# Substitutions in a minibinder against TrmB

The binder covers a surface of helices and loops that mixes tryptophans, exposed backbone and acidic side chains with an arginine-bearing stretch. This surface belongs to the sugar-specific transcriptional regulator TrmB from Halobacteria.

Target sequence, possibly a single domain of the protein: MTDVDESPTSVATDWTDDRTTFQRVYDVLVGTTDSASAQQFAEWADCSETGARKALEQLVEMGIATRTETRPATYRRNPSYFRWKRIERLAADHDVSELRTRLEELLAEDNALQEEYGVPEPDAVVVGEDPSSDHDELHERWDDLSTWRTIRRDITLVQRAIQRAESRSDRRARA

Starting minibinder, 75 residues: NFEAILKEMEEKIAQYKGGVAAKMRAVYRRFLKKYEAGELTPEEAAALAKEFNEEYEKVKRRIKREDFDKEEARQ

Modelled complex:
């Protein structure tokens, strides 16, 4: 136990105090979608490059990360693993009626955004130059589009979680 | 003023836990290291502040996506 905050980076080190190098690298991997070198992960995880590389190679062996064949190698979260994990958690942590309620909410939000922008999907929005728009209005528009893309992706994930939950129930009932 | 920028960075970092803000913390550490060494120019401070804010906006968008799936935050 220490009563003294000796480091000017105390805000930055609160996250690392109780975590192993592996846990810190894993947390960074979960928190980013970008491909990055072991050196970059070491900077983000506040650990040695050797420690970061060792952790990343273990994560690749586990199927949680992927590695490129570039020089230097880069690493990223395995999108298939994390998509599957999120679907399984949704299906395990919620019953089908909760998932259907959430799906209805997401569809309503999607429809509201379709009406607001007058297009069927976020990629159809034309972001034009509007001389009367200020920076705050442009940031709000980009924020809305990012939210809309997230809603569309969540619709797909919730639909798959419902299918997963129903498939589990059907198999149990027949067994 | 560099100290005001540092305080703003600290406040934004404090809003988040875990690895989601790791890139923000890395920029903050670089800024602080140069500032304490007396090696930080106004041009470098502006560039680091811009990089920090870009990462902050990415984190804000990601957190909005996780409202329903707070299971990750629970465990």
């Amino acid at each position: 136990m220490t009563d003294v905050d000796e480091s000017p980076t105390s805000v930055a080190t609160d996250w690392t105090d109780d975590r192993t190098t592996f846990q810190r690298v894993y947390d960074v991997l979960v928190g980013t979608t970008d491909s990055a070198s072991a050196q970059q992960f070491a900077e983000w995880a506040d650990c040695s490059e050797t420690g970061a590389r060792k952790a990343l190679e273990q994560l690749v062996e586990m199927g949680i990360a992927t590695r490129t064949e570039t020089r230097p190698a880069t690493y990223r979260r395995n999108p298939s693993y994390f998509r599957w994990k999120r679907i399984e958690r949704l299906a395990a942590d919620h019953d089908v009626s909760e998932l259907r309620t959430r799906l209805e909410e997401l569809l309503a939000e999607d429809n509201a955004l379709q009406e607001e922008y007058g297009v069927p999907e976020p990629d159809a929005v034309v972001v034009g130059e509007d001389p009367s728009s200020d920076h705050d209005e442009l940031h709000e528009r980009w924020d809305d589009l990012s939210t809309w893309r997230t809603i569309r992706r969540d619709i797909t994930l919730v639909q798959r979680a419902i299918q997963r939950a129903e498939s589990r129930s059907d198999r149990r009932a027949r067994a | 003023n560099f100290e005001a920028i540092l305080k703003e960075m600290e406040e934004k970092i404090a809003q988040y836990k875990g690895g989601v803000a790791a890139k923000m913390r890395a920029v903050y550490r670089r800024f602080l290291k140069k500032y304490e060494a007396g090696e930080l120019t106004p041009e470098e401070a502006a560039a680091l502040a811009k990089e920090f804010n870009e990462e902050y906006e990415k984190v804000k968008r990601r957190i909005k996506r996780e409202d329903f799936d707070k299971e990750e935050a629970r465990q």

All structures and outcomes here reflect a computed view of the interface, and none is a laboratory measurement. Each step is compared with the parent, the best design so far, and its substitutions are carried forward only if it improves on that parent.

## A22L+E36L

In the binder's second helix, Ala22 rests against target Trp44, while Glu36 has no lasting target contact. Does changing both to leucine reduce the predicted hold on the target?

Yes, the predicted hold is reduced. The binder can no longer be placed reliably. Leucine may be too bulky beside target Trp44, though this step cannot separate the two substitutions.

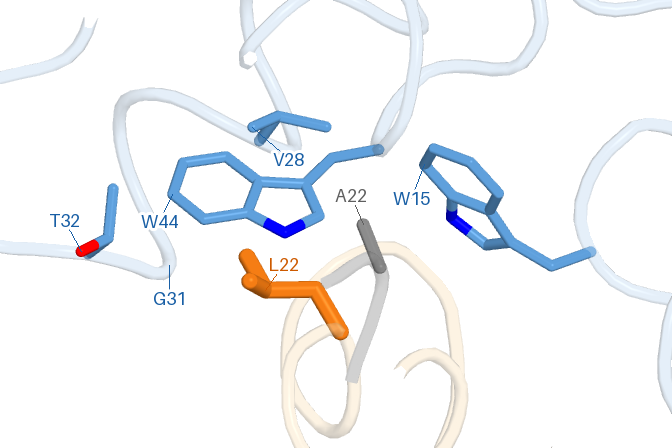
A22L, with the old side chain in gray, the new one in orange, and target Trp15, Val28, Gly31, Thr32 and Trp44 in blue. Here and below, any dashes link polar atoms that lie close in one sampled model; the discussion ignores those that don't recur across predictions.

## V20Y

Binder Val20, in the second helix, only grazes target Gly31. Is tyrosine here predicted to be deleterious to binding?

No, it is predicted to be highly advantageous, and V20Y joins the parent. Tyr20 lies against target Val30 and Gly31. Glycine leaves its backbone exposed, and a broad ring probably covers it better than valine can. Contacts also change farther along the binder, where Asp67 gains a salt bridge to target Arg102.

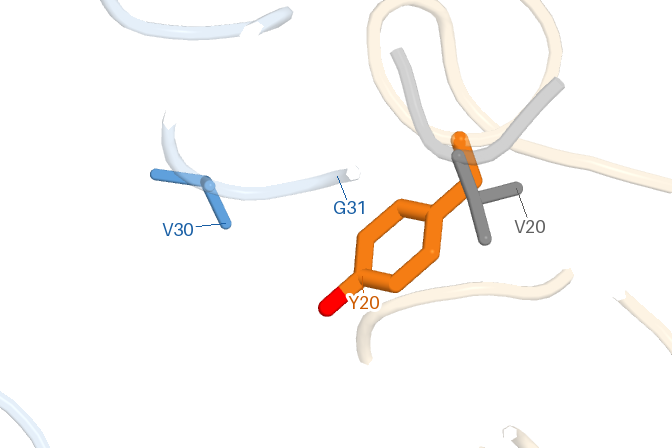
V20Y beside target Val30 and Gly31.

## R25Q

Binder Arg25, in the second helix, leans on target Ala12 and Trp15. Is modelled binding worse or better with glutamine?

Neither; it is about the same, so the parent stays. Gln25 makes no lasting target contact, which suggests that the arginine's packing contributes little.

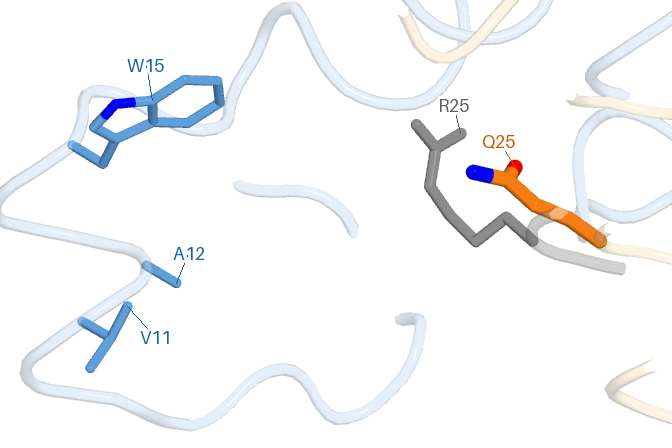
R25Q with target Val11, Ala12 and Trp15.

## E72L

Glu72, in the binder's tail loop, forms a salt bridge with target Arg89. Does leucine loosen the computed hold?

Yes, the computed hold loosens. Leu72 finds no stable partner, and several other contacts disappear, including that of binder Tyr20 with target Val30. The charge pair may help tether the tail, a role leucine cannot fill.

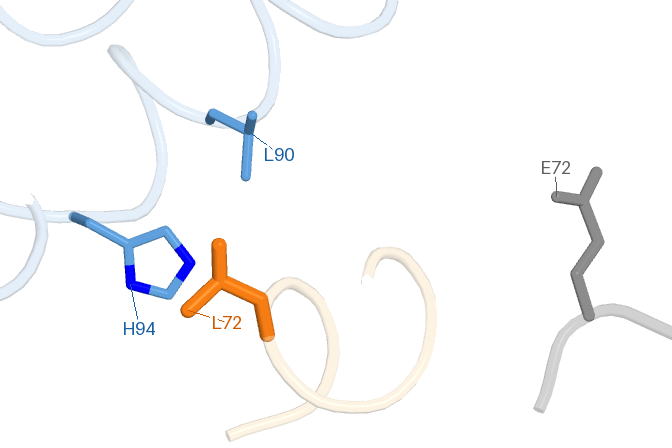
E72L with target Leu90 and His94, the old binder overlaid on the new pose.

## A22I

In the parent's second helix, Ala22 nestles against target Val28 and Trp44. Is isoleucine expected to be deleterious to binding?

Yes, the prediction is severely deleterious, and no reliable bound arrangement emerges. Together with the earlier leucine variant, this suggests a space that fits a methyl group but not a larger hydrophobic side chain.

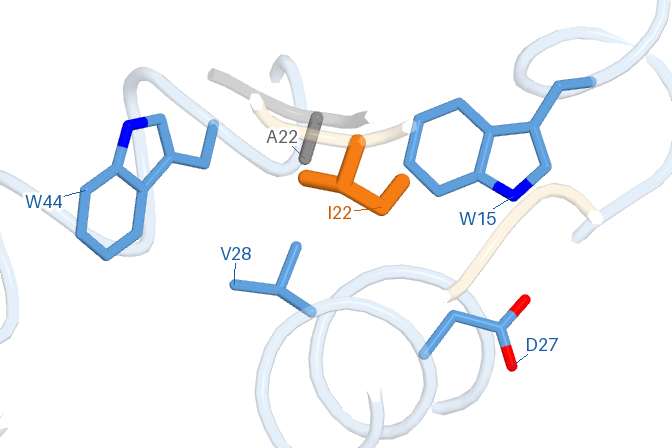
A22I among target Trp15, Asp27, Val28 and Trp44.

## E36N+E66G

Binder Glu36, in the second helix, has no regular target partner, and Glu66, in the tail, just brushes target Thr33 and Thr150. Is predicted binding worse or better with asparagine and glycine, respectively?

Better, and both substitutions enter the parent. Asn36 stays out of the interface, while the Gly66 backbone hydrogen-bonds to target Arg86 and Arg153. Binder Phe68 settles onto target Gly31 and Thr33, and binder Arg62 takes over from Lys23 in pairing with target Asp34. Glycine's flexibility may let the tail fit more closely, but neither substitution is tested alone.

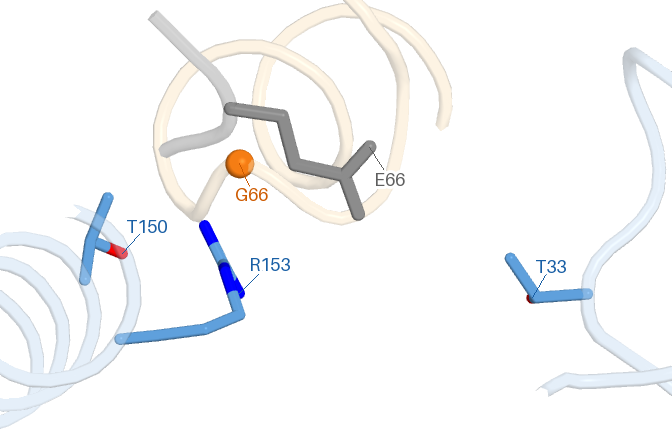
E66G with target Thr33, Thr150 and Arg153.

## A26D+R29K

On the binder's second helix, Ala26 touches target Trp44, while Arg29 hydrogen-bonds to the backbone of target Glu43 and lies against target Asp46. Do aspartate at 26 and lysine at 29 reduce the modelled hold?

Yes, the modelled hold is greatly reduced. Asp26 still touches target Trp44 but brings a negative charge near target Glu43. Lys29 scarcely reaches the arginine's former partners, and binder Arg30 loses its salt bridge to target Glu43. Both repulsion and the missing hydrogen bond may contribute.

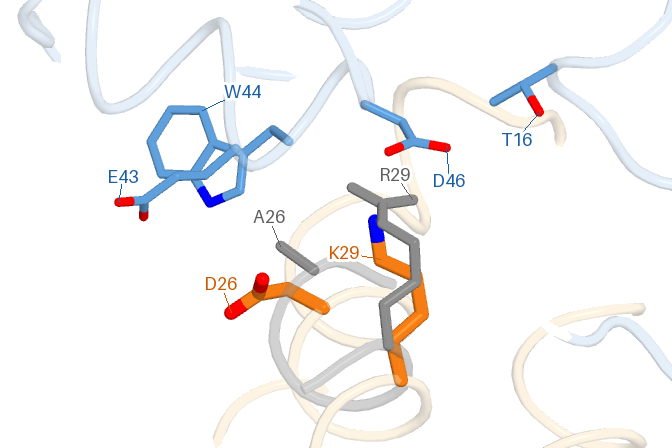
A26D+R29K with target Thr16, Glu43, Trp44 and Asp46.

## A26M

Binder Ala26, resting on target Trp44, now changes alone. Is methionine predicted to be deleterious to binding?

Yes, it is deleterious in the prediction, although Met26 contacts both Glu43 and Trp44 of the target. The contacts do not explain this; perhaps the longer side chain keeps the helix from seating closely.

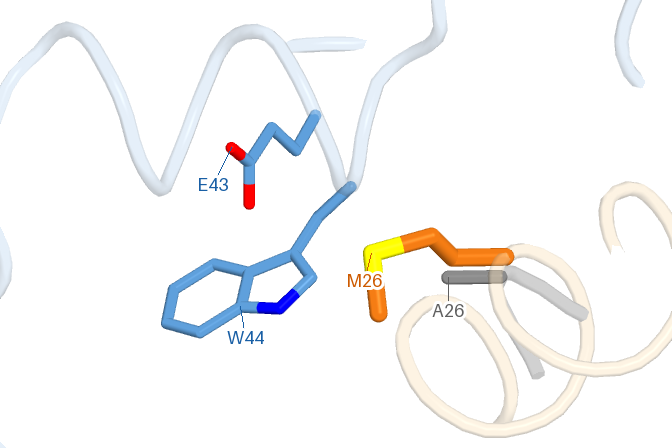
A26M beside target Glu43 and Trp44.

## K23L+F68N

Binder Lys23, in the second helix, lies along target Trp44, and Phe68, in the tail, covers target Gly31, Thr32, Thr33 and Arg77. Is computed binding worse or better with leucine at 23 and asparagine at 68?

Worse. Leu23 still meets target Trp44, while Asn68 trades the ring's broad packing for a hydrogen bond to target Arg77. Losing that aromatic cover is a plausible cause, but removing the lysine could matter too.

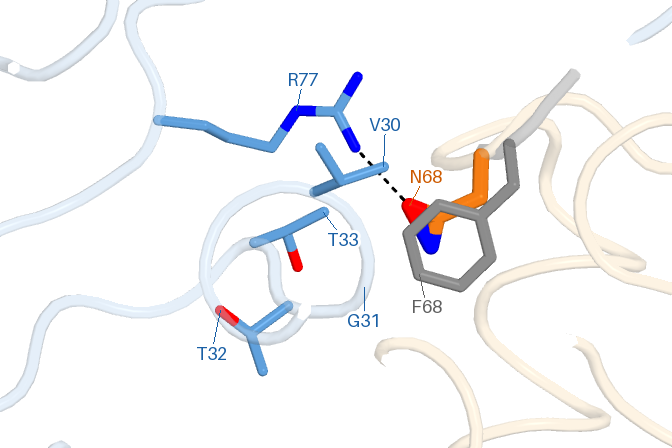
F68N with target Val30, Gly31, Thr32, Thr33 and Arg77.

## E72G

Glu72, in the binder's tail, rests against target Arg89 and pairs with its charge. Does glycine weaken the predicted hold?

Yes, the predicted hold weakens. Gly72 keeps no lasting contact, and the binder shifts on the target. Leucine and glycine differ greatly, so their shared loss of the salt bridge is the likely explanation.

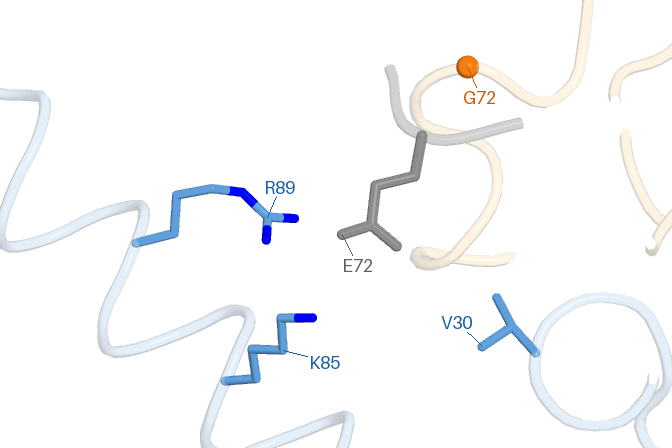
E72G with target Val30, Lys85 and Arg89.

## R29E

From the second helix, binder Arg29 reaches target Asp46 and donates a hydrogen bond to the backbone of target Glu43. Is glutamate expected to be deleterious to binding?

Yes, it is expected to be strongly deleterious. Glu29 touches target Ala12 instead, and the salt bridge from binder Arg30 to target Glu43 is lost. Glutamate cannot donate the hydrogen bond and is probably repelled by this acidic patch. The earlier lysine variant hints that positive charge alone may not suffice, though it carries a second substitution.

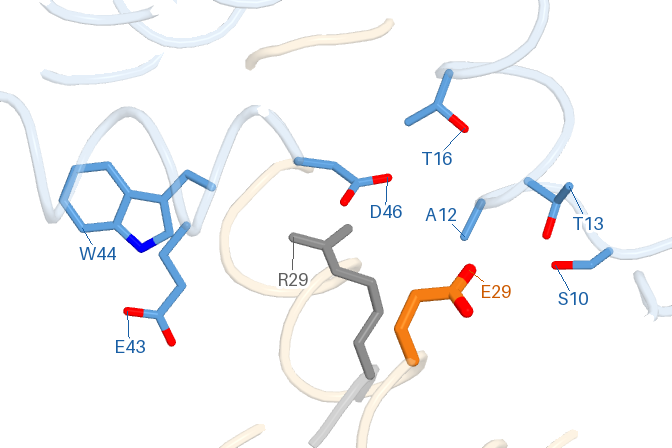
R29E with target residues including Ala12, Glu43, Trp44 and Asp46.

## G19Q

Binder Gly19, in the second helix, sits in faint contact with target Trp15, Asp27, Val28 and Gly31. Is modelled binding worse or better with glutamine?

Worse. Gln19 presses on target Asp27 and Val30, the binder moves, and its Tyr20 loses contact with target Val30. The added side chain seems to crowd a close approach that glycine allows.

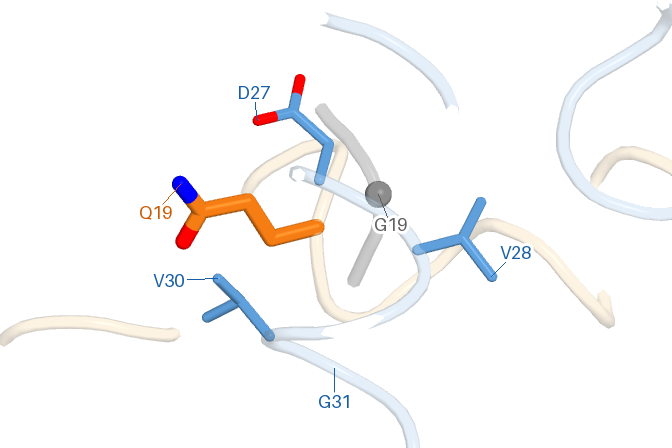
G19Q among target Asp27, Val28, Val30 and Gly31.

## A14K

Ala14, in the binder's first helix, makes no consistent target contact. Does lysine reduce the computed hold?

No, the computed hold is essentially unaffected, and the parent stays. Lys14 reaches target Val11, but this apparently peripheral contact brings no clear benefit.

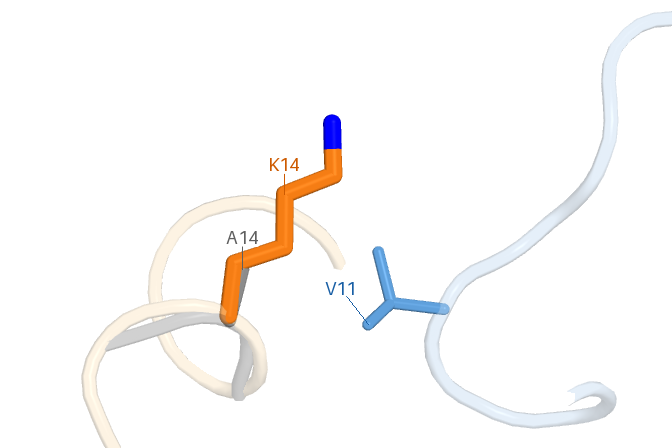
A14K beside target Val11, the old binder overlaid on the new pose.

## D67S

Asp67, in the binder's tail, lies against target Thr33. Is serine predicted to be deleterious to binding?

Yes, predicted binding suffers. Ser67 only skims target Asp154, and the binder shifts. Its Phe68 leaves target Gly31, and its Arg65 loses a backbone hydrogen bond to target Thr150. Aspartate may help position the neighbouring residues.

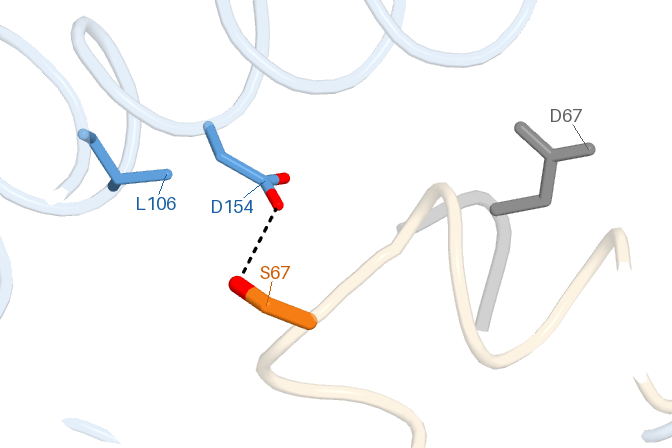
D67S with target Leu106 and Asp154, the old binder overlaid on the new pose.

## I13E

Ile13, in the binder's first helix, makes a hydrophobic contact with target Val11. Is expected binding worse or better with glutamate?

Worse. Glu13 merely grazes target Ala12, and binder Ala22 loses contact with target Val28. A charged group is probably a poor replacement for nonpolar packing against valine.

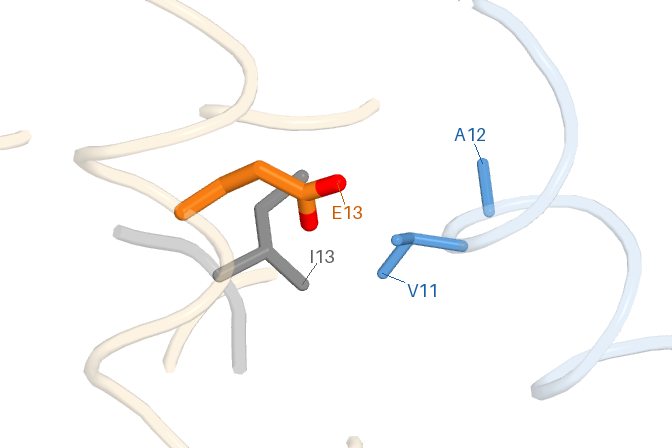
I13E beside target Val11 and Ala12.

## E10N

Binder Glu10, also in the first helix, lightly brushes target Val11. Does asparagine loosen the modelled hold?

No, the modelled hold is about the same, so the parent is kept. The binder shifts, and Asn10 lies against target Pro8 and Thr9, hydrogen-bonding to the proline's backbone. Binder Arg65 loses its backbone hydrogen bond to target Thr150, so gains and losses may cancel.

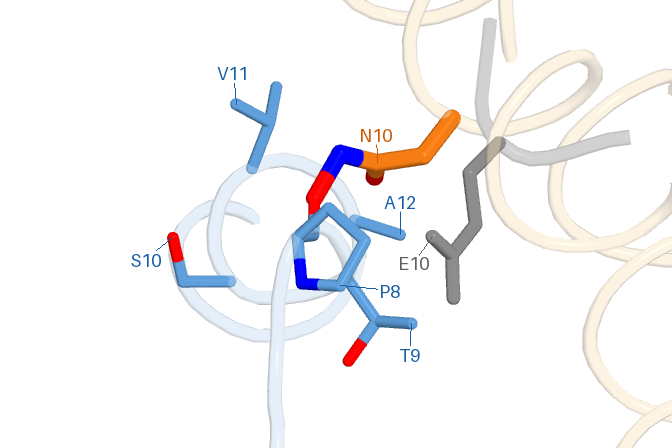
E10N along target Pro8 through Ala12.

## R62E

Arg62, in the binder's third helix, forms a salt bridge with target Asp34. Is glutamate predicted to be deleterious to binding?

No, it is predicted to be advantageous, and R62E is kept. Glu62 rests on target Thr33 and hydrogen-bonds to it. Binder Lys23 gains hydrogen bonds to target Thr32 and the backbone of target Gly31. This closer engagement of the target's loop appears to outweigh the lost salt bridge.

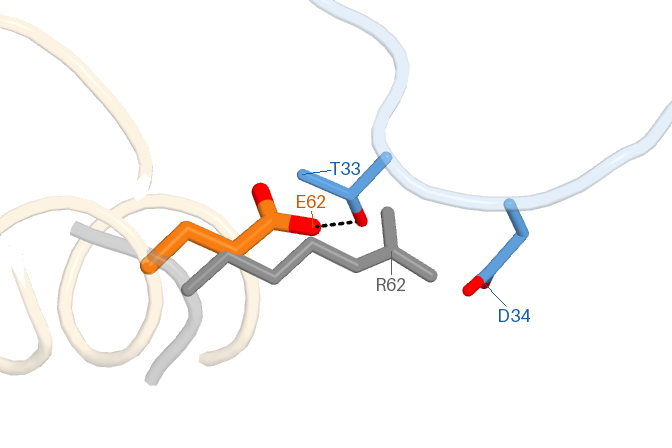
R62E beside target Thr33 and Asp34.

## V20Y+E36N+R62E+E66G

The best design overall carries these four substitutions. Its predicted binding is far better than that of the starting design, and its interface is modelled with confidence.

Final sequence: NFEAILKEMEEKIAQYKGGYAAKMRAVYRRFLKKYNAGELTPEEAAALAKEFNEEYEKVKREIKRGDFDKEEARQ

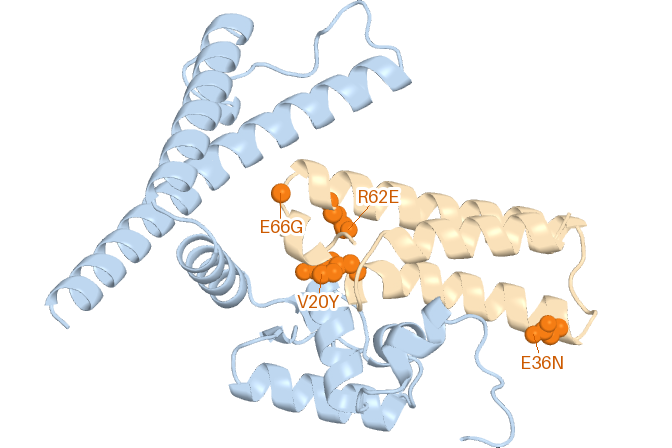
The whole final complex, with the target in pale blue, the binder in pale orange and the side chains that differ from the start as orange spheres.

## What this target wants from a binder

The predictions favor a second helix that sits close to the target, with an aromatic ring at binder position 20 over target Val30 and Gly31. The binder's Gly19, Ala22 and Ala26 are best left small, since every variant that enlarges them fares worse. Facing the acidic patch of target Glu43 and Asp46, the predictions favor binder Arg29 for backbone hydrogen bonding, accompanied by the Arg30 salt bridge, and disfavor negative charge.

Along the target loop at Thr32 to Asp34, the favored design uses binder Lys23 and Glu62 for hydrogen bonds, Lys58 for a salt bridge, and Asp67 and Phe68 for packing. It also has a flexible Gly66, whose benefit is seen only together with Asn36. Toward the binder's ends, the predictions favor a hydrophobic Ile13 against target Val11 and an acidic Glu72 against target Arg89.

Extra contacts from binder positions 10 and 14 bring no clear predicted gain. The changes to avoid, by these predictions, are bulk where the second helix approaches closely, acidic side chains facing the target's acidic patch or its Val11, and removal of the tail's anchoring side chains.